User: What surface does this minibinder cover on its target, a PilZ domain-containing protein from Gammaproteobacteria?

Target: MATNFNNERYYTSAGDIFSVLRTLQADRSGISIQFSGNGKMYNSLVLGVELKSRSFHLDEFTPREAHKQAQAGTPFSLRASINGIRVHAKDLVVEKVRKDSDGLYYEIKFPERLLYLQRRDAFRAWVPGTLMVASSCTNKKHPEGIKGRILNMSATGFRLQVDGKVEPAPAMLEEFALVISLPLIDHDLSCPVEAVYAEYQQERNQTTLGFRFGDMNRADQVAVNRFVTQLQRESIA

Starting binder: SEEAARKALADRLYRLLQRAIELYRENREEFEARGIDHEEAVDILQQMYVSVMKYLDRKERSRIRELINRFEDEEQ

Advisor: It covers a patch of strands and loops where target L45 and L47 lie near the acidic D59, E60, D100 and D102, with the basic R28 and R64 also in reach. The binder meets it mainly through helices 2 and 3. All structures and binding outcomes here come from computation, not experiment.

User: What does the first round of binder swaps, V50→E/R58→S, do?

Advisor: V50 rests on target N43. R58 lies against target L47 and D102, forms salt bridges with D59 and D100, and hydrogen-bonds to the G103 backbone. Predicted binding is greatly reduced, and no reliable pose emerges. Serine probably cannot replace arginine's reach and charge, though E50 may also hurt. The starting design remains the current lead.

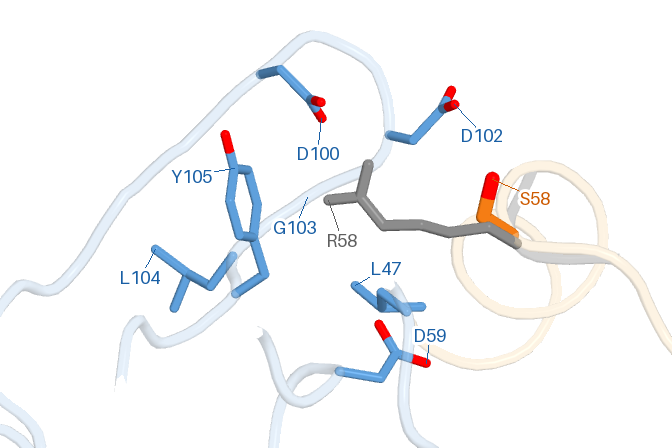
R58→S on the earlier pose, with the old side chain gray, the new one orange, and target residues including L47, D59 and D100 blue. In every panel, a dashed line is a polar contact in that particular model; the discussion ignores those that don't recur across predictions.

User: And E72→D/D73→Q?

Advisor: Both helix 3 acids pair with target R64. Predicted binding is essentially unchanged, so the current lead stays. D72 sits near the like-charged target E65 and Q73 has no lasting contact, but binder E66 picks up target R64 and binder Q46 hydrogen-bonds to target T62, which may compensate.

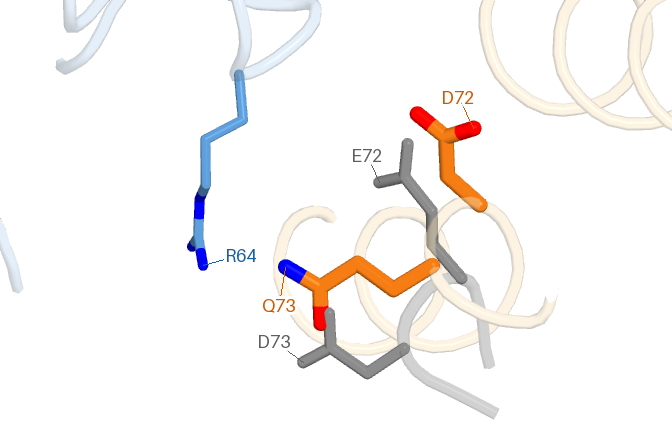
E72→D/D73→Q beside target R64.

User: What about Y49→F/K59→G/R61→E/D73→Q?

Advisor: Y49 touches target T62, K59 target D102, and D73 target R64, while R61 lies on target L45 and pairs with D59. The modelled interaction gets much weaker, with no dependable pose, and the swaps are dropped. An acid facing target D59 is a plausible cause, as is a helix-loosening glycine.

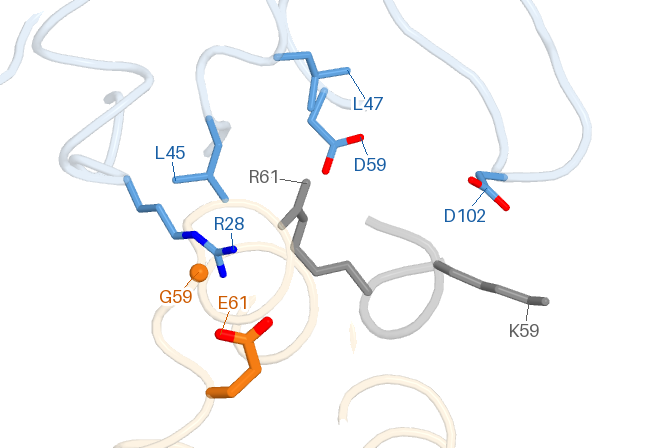
R61→E/K59→G on the earlier pose, near target L45, D59 and D102.

User: How does L56→M/D57→E/R58→E/D73→E fare?

Advisor: In the binder's loop, the L56 backbone hydrogen-bonds to target R28, which D57 grazes. R58 pairs with target D59 and D100, and D73 with target R64. These swaps are predicted to diminish binding sharply, leaving the placement uncertain, and none is kept. Charge reversal at binder position 58 is the likeliest cause, since the other changes are conservative.

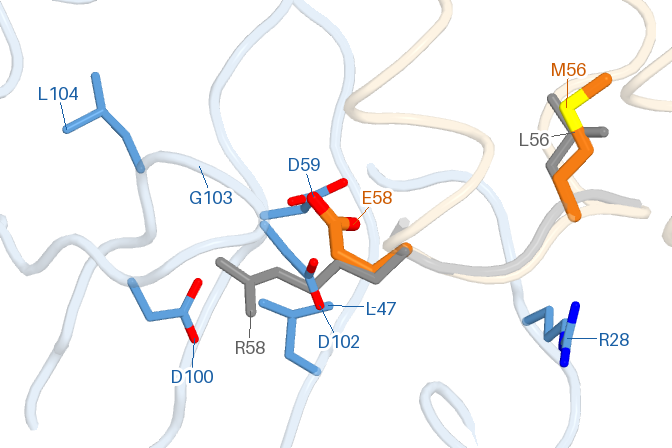
R58→E/L56→M on the earlier pose, near target R28, D59 and D100.

User: What happens with Q46→N/D57→G?

Advisor: Q46, on helix 2, leans on target P63, and D57 skims target R28. Predicted binding is improved, making this the current lead. The shorter N46 meets both target T62 and P63, G57 has no stable contact, and binder E72 settles against target R64. A snugger amide or a more flexible loop could be responsible.

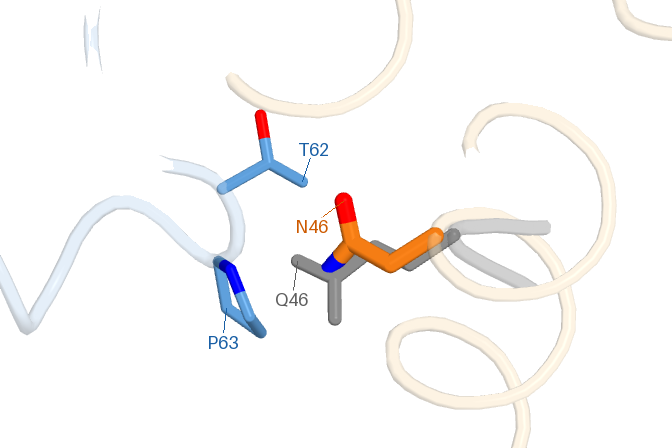
Q46→N beside target T62 and P63.

User: And V50→F/E72→D?

Advisor: V50 contacts target N43, while E72 lies along target R64 in a salt bridge. The modelled interaction becomes far weaker, so neither swap stays. F50 also reaches target T62, which binder N46 loses, and D72 keeps the bridge but nears target E65. Crowding by the ring seems likelier than repulsion, since E72→D is tolerated earlier, albeit in a different setting.

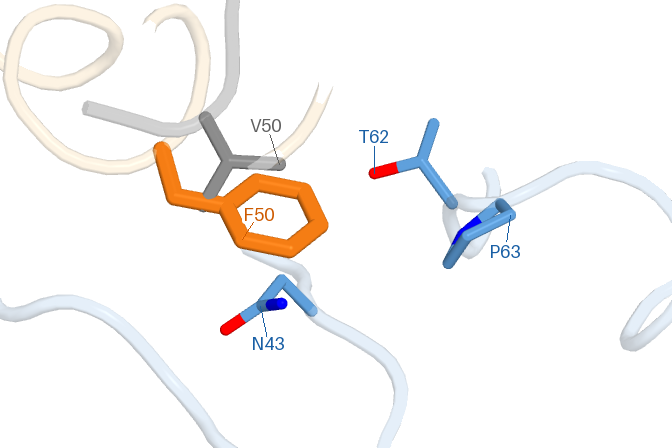
V50→F with target N43, T62 and P63.

User: What comes of N46→R/K54→Y/K59→S/D73→A?

Advisor: N46 touches target T62 and P63, K54 target R28, K59 target D102, and D73 target R64. Predicted binding drops steeply, and the current lead holds. Y54 and S59 keep their partners, but R46 loses target T62 and A73 loses the salt bridge. Several losses may add up.

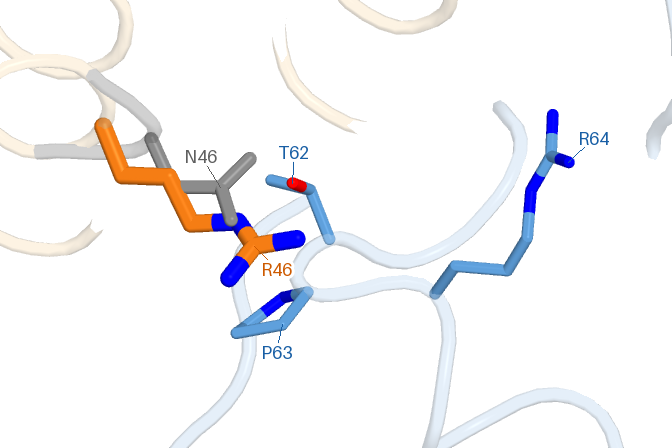
N46→R with target T62, P63 and R64.

User: How about R58→K/R61→N?

Advisor: Both helix 3 arginines pair with target D59, and they cover target L47 and L45 respectively. The modelled interaction gets weaker, and the swaps are dropped. K58 keeps target L47, D100, D102 and G103 and adds Y105, while N61 only brushes its old partners. Neither bridges to target D59, which probably explains the cost.

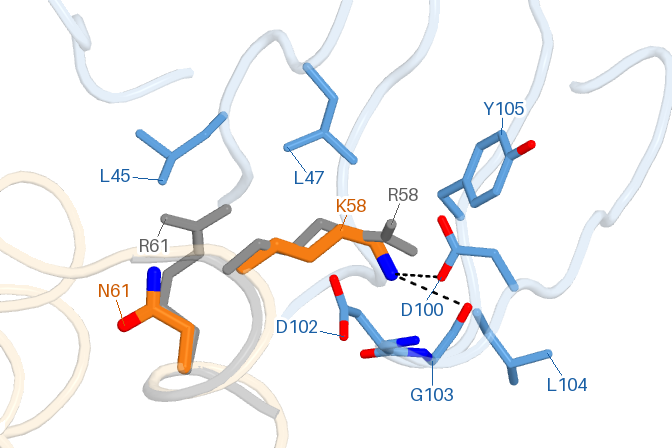
R58→K/R61→N among target L45, L47, D100 and Y105.

User: What does R6→Q/L56→K/R58→V/R65→H do?

Advisor: R6, on helix 1, sits near the like-charged target R28, and L56 has no steady partner in the current lead. R58 bridges to target D59 and D100, and R65 to target D59 and E60. Predicted binding is heavily reduced, so nothing carries forward. The binder shifts: Q6 and V58 make no lasting contact, the K56 backbone bonds to target R28, and H65 and Y49 bond to target D59. Binder M53 leaves target N43 and S44. The new contacts apparently cannot replace the arginine anchors.

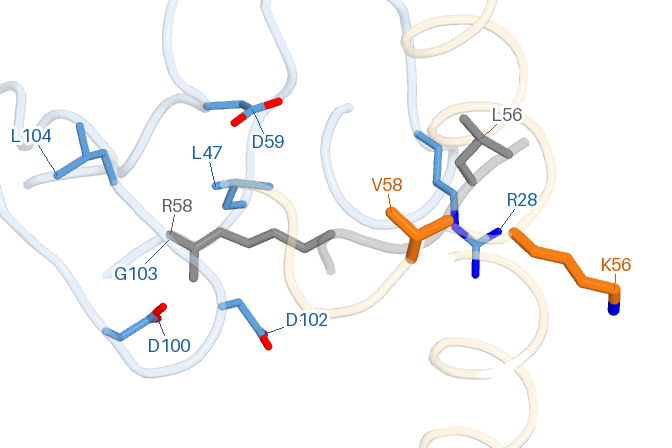
R58→V/L56→K near target R28, L47, D59 and D100.

User: And M53→T/R58→Y/R61→Y/D73→Q?

Advisor: M53 spreads over target N43, S44 and L45, both arginines engage target D59, and D73 pairs with target R64. This set is predicted to diminish binding severely and is discarded. No trustworthy pose results. Tyrosines lack positive charge and threonine lacks methionine's reach, so both pairing and packing may suffer.

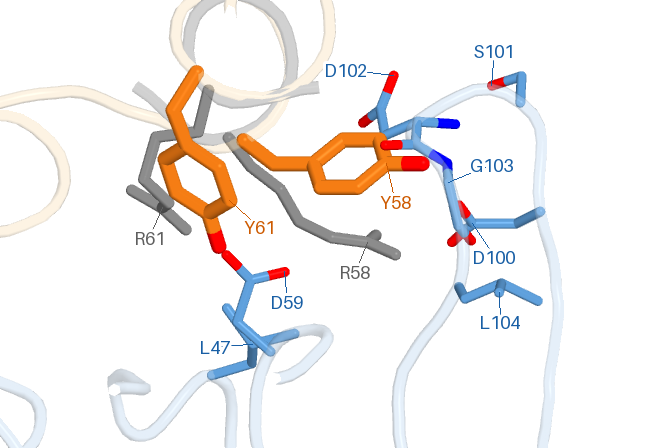
R58→Y/R61→Y on the earlier pose, near target L47, D59 and D100.

User: What about Y49→W/V50→I/R58→E/R65→L?

Advisor: Y49 and V50 rest on target T62 and N43 respectively, while R58 and R65 pair with the target's acids. The modelled interaction is much weaker than the current lead's, with no settled placement. Removing positive charges and adding an acid there probably repels the target, though the bulkier helix 2 residues could contribute.

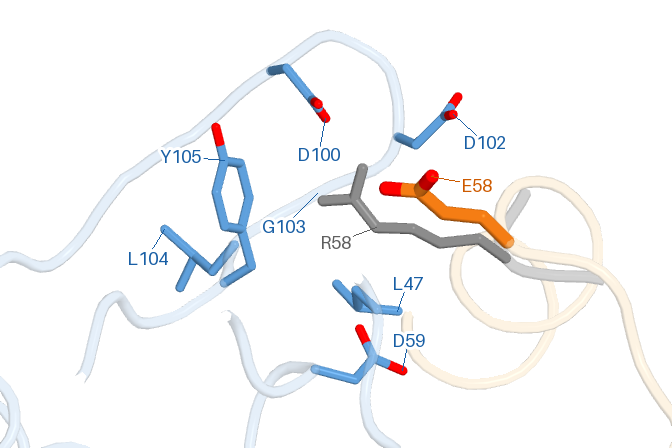
R58→E on the earlier pose, near target D59, D100 and D102.

User: How does N46→S/K54→E turn out?

Advisor: N46 sits against target T62 and P63, and K54 against target R28. Predicted binding falls a long way, leaving the current lead in place. Both new side chains only graze those partners. Glutamate might be expected to attract target R28, yet no salt bridge appears, suggesting that reach matters more here.

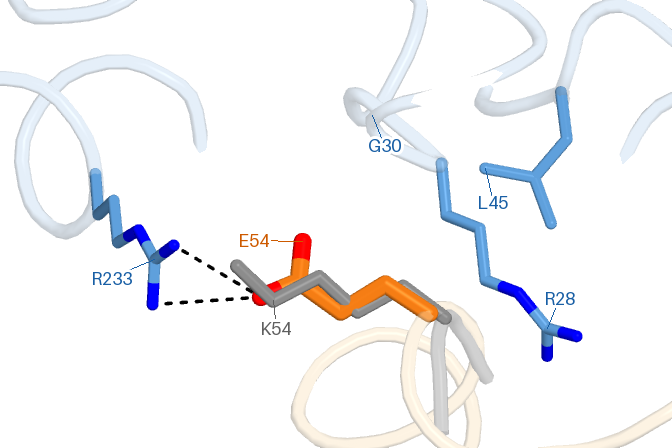
K54→E near target R28, G30 and L45.

User: What does R58→L/N69→D do?

Advisor: R58 covers target L47 while pairing with D59 and D100, and N69, further along helix 3, rests on target R64. Predicted binding is drastically reduced, so the current lead stands. The binder finds no reliable position. Leucine is hydrophobic like arginine's stem, but it cannot form salt bridges, which is probably the main loss. The effect of D69 cannot be separated out.

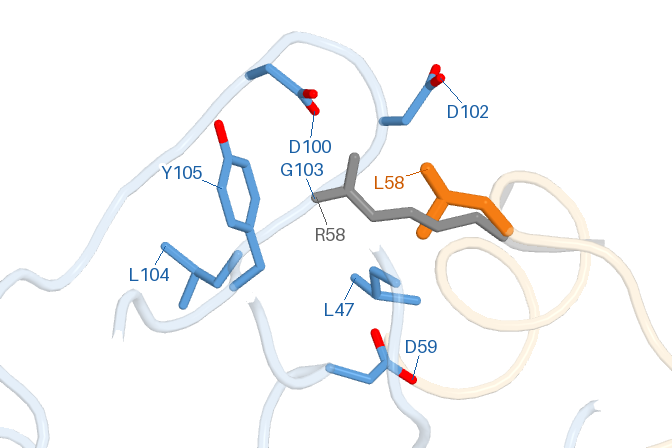
R58→L near target L47, D59, D100 and D102.

User: And K54→E/N69→Q?

Advisor: K54 lies on target R28, and N69 on target R64. The modelled interaction weakens greatly, so both swaps are set aside. E54 hardly reaches target R28. Q69 keeps target R64, but binder E72 loses it, and binder N46 slips off target T62. The recurring glutamate is suspect, though it is not tested alone.

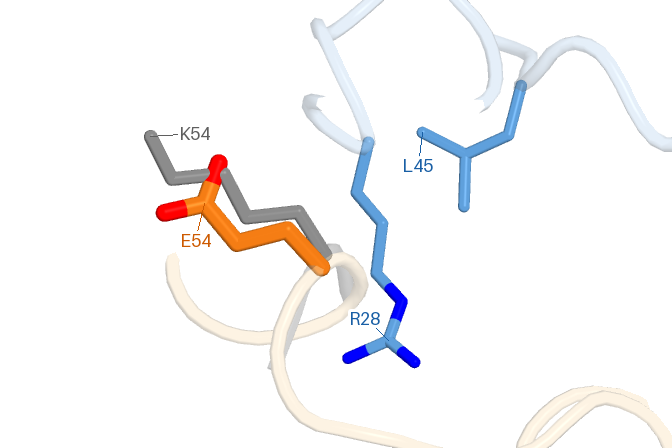
K54→E beside target R28 and L45.

User: How does K59→R/R61→L fare?

Advisor: On helix 3, K59 leans on target D102, while R61 covers target L45 and bridges to target D59. The pair is predicted to diminish binding steeply, and neither is kept. R59 gains a salt bridge with target D102, but L61 loses the one with target D59 and only skims L45. Losing that arginine probably outweighs the new pairing.

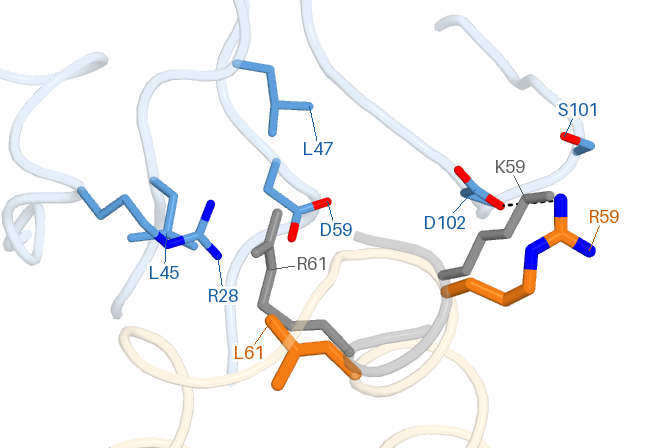
R61→L/K59→R near target L45, D59 and D102.

User: What comes of E29→A/K54→R/S62→T/E66→R?

Advisor: E29 on helix 1 and E66 on helix 3 have no regular partners. K54 rests on target R28, and S62 hydrogen-bonds to the backbone of target D102. These swaps are predicted to boost binding, giving a new current lead. R54 stays on target R28 and adds a backbone hydrogen bond to it. Binder T62 keeps serine's bond and also lies against target D102, perhaps through its extra methyl group. A29 and R66 make no lasting contact, so positions 54 and 62 are the likelier contributors, though neither is isolated.

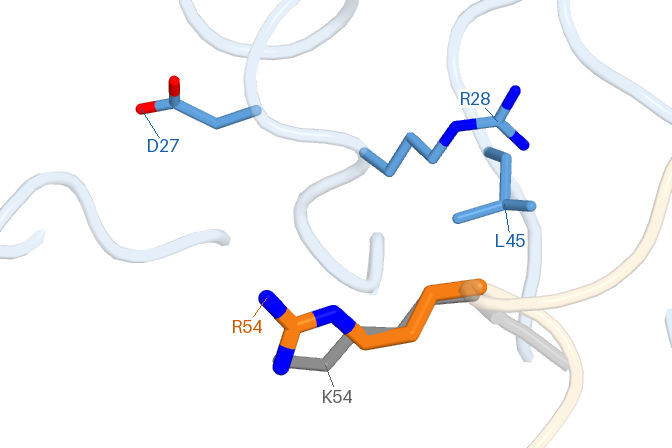
K54→R near target D27, R28 and L45.

User: Which design is best overall, and what does this target want from a binder?

Advisor: The best carries E29→A/Q46→N/K54→R/D57→G/S62→T/E66→R, and its modelled interaction is stronger than the starting design's.

Final binder: SEEAARKALADRLYRLLQRAIELYRENRAEFEARGIDHEEAVDILNQMYVSVMRYLGRKERTRIRRLINRFEDEEQ

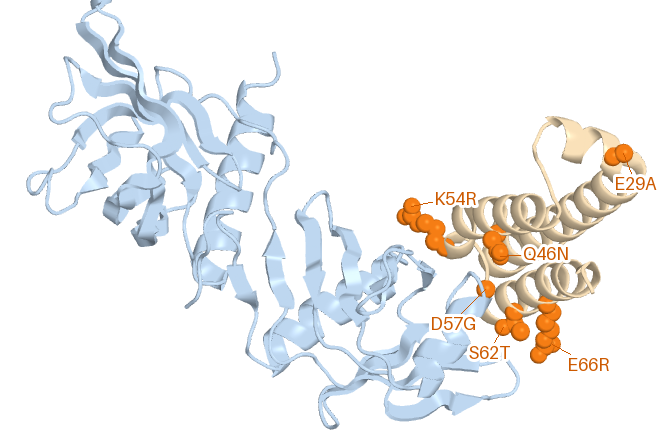
The whole final complex, with the target pale blue, the binder pale orange, and side chains that differ from the start as orange spheres.

The predictions favor long, positive side chains on helix 3, with binder R58, R61 and R65 converging on target D59 and the acids nearby. Every round that replaces any of them reduces predicted binding, though always alongside other swaps. Binder T62 adds a hydrogen bond and packing at target D102. Binder N69, E72 and D73 surround target R64, where the acids seem more negotiable.

On helix 2, they favor a close fit: a short amide at 46 against target T62 and P63, Y49, V50 and M53 as a packing surface, and a long basic residue at 54 along target R28. They argue against acids at binder positions 54, 58 and 61, uncharged replacements for the three arginines, and probably a bulky ring at 50.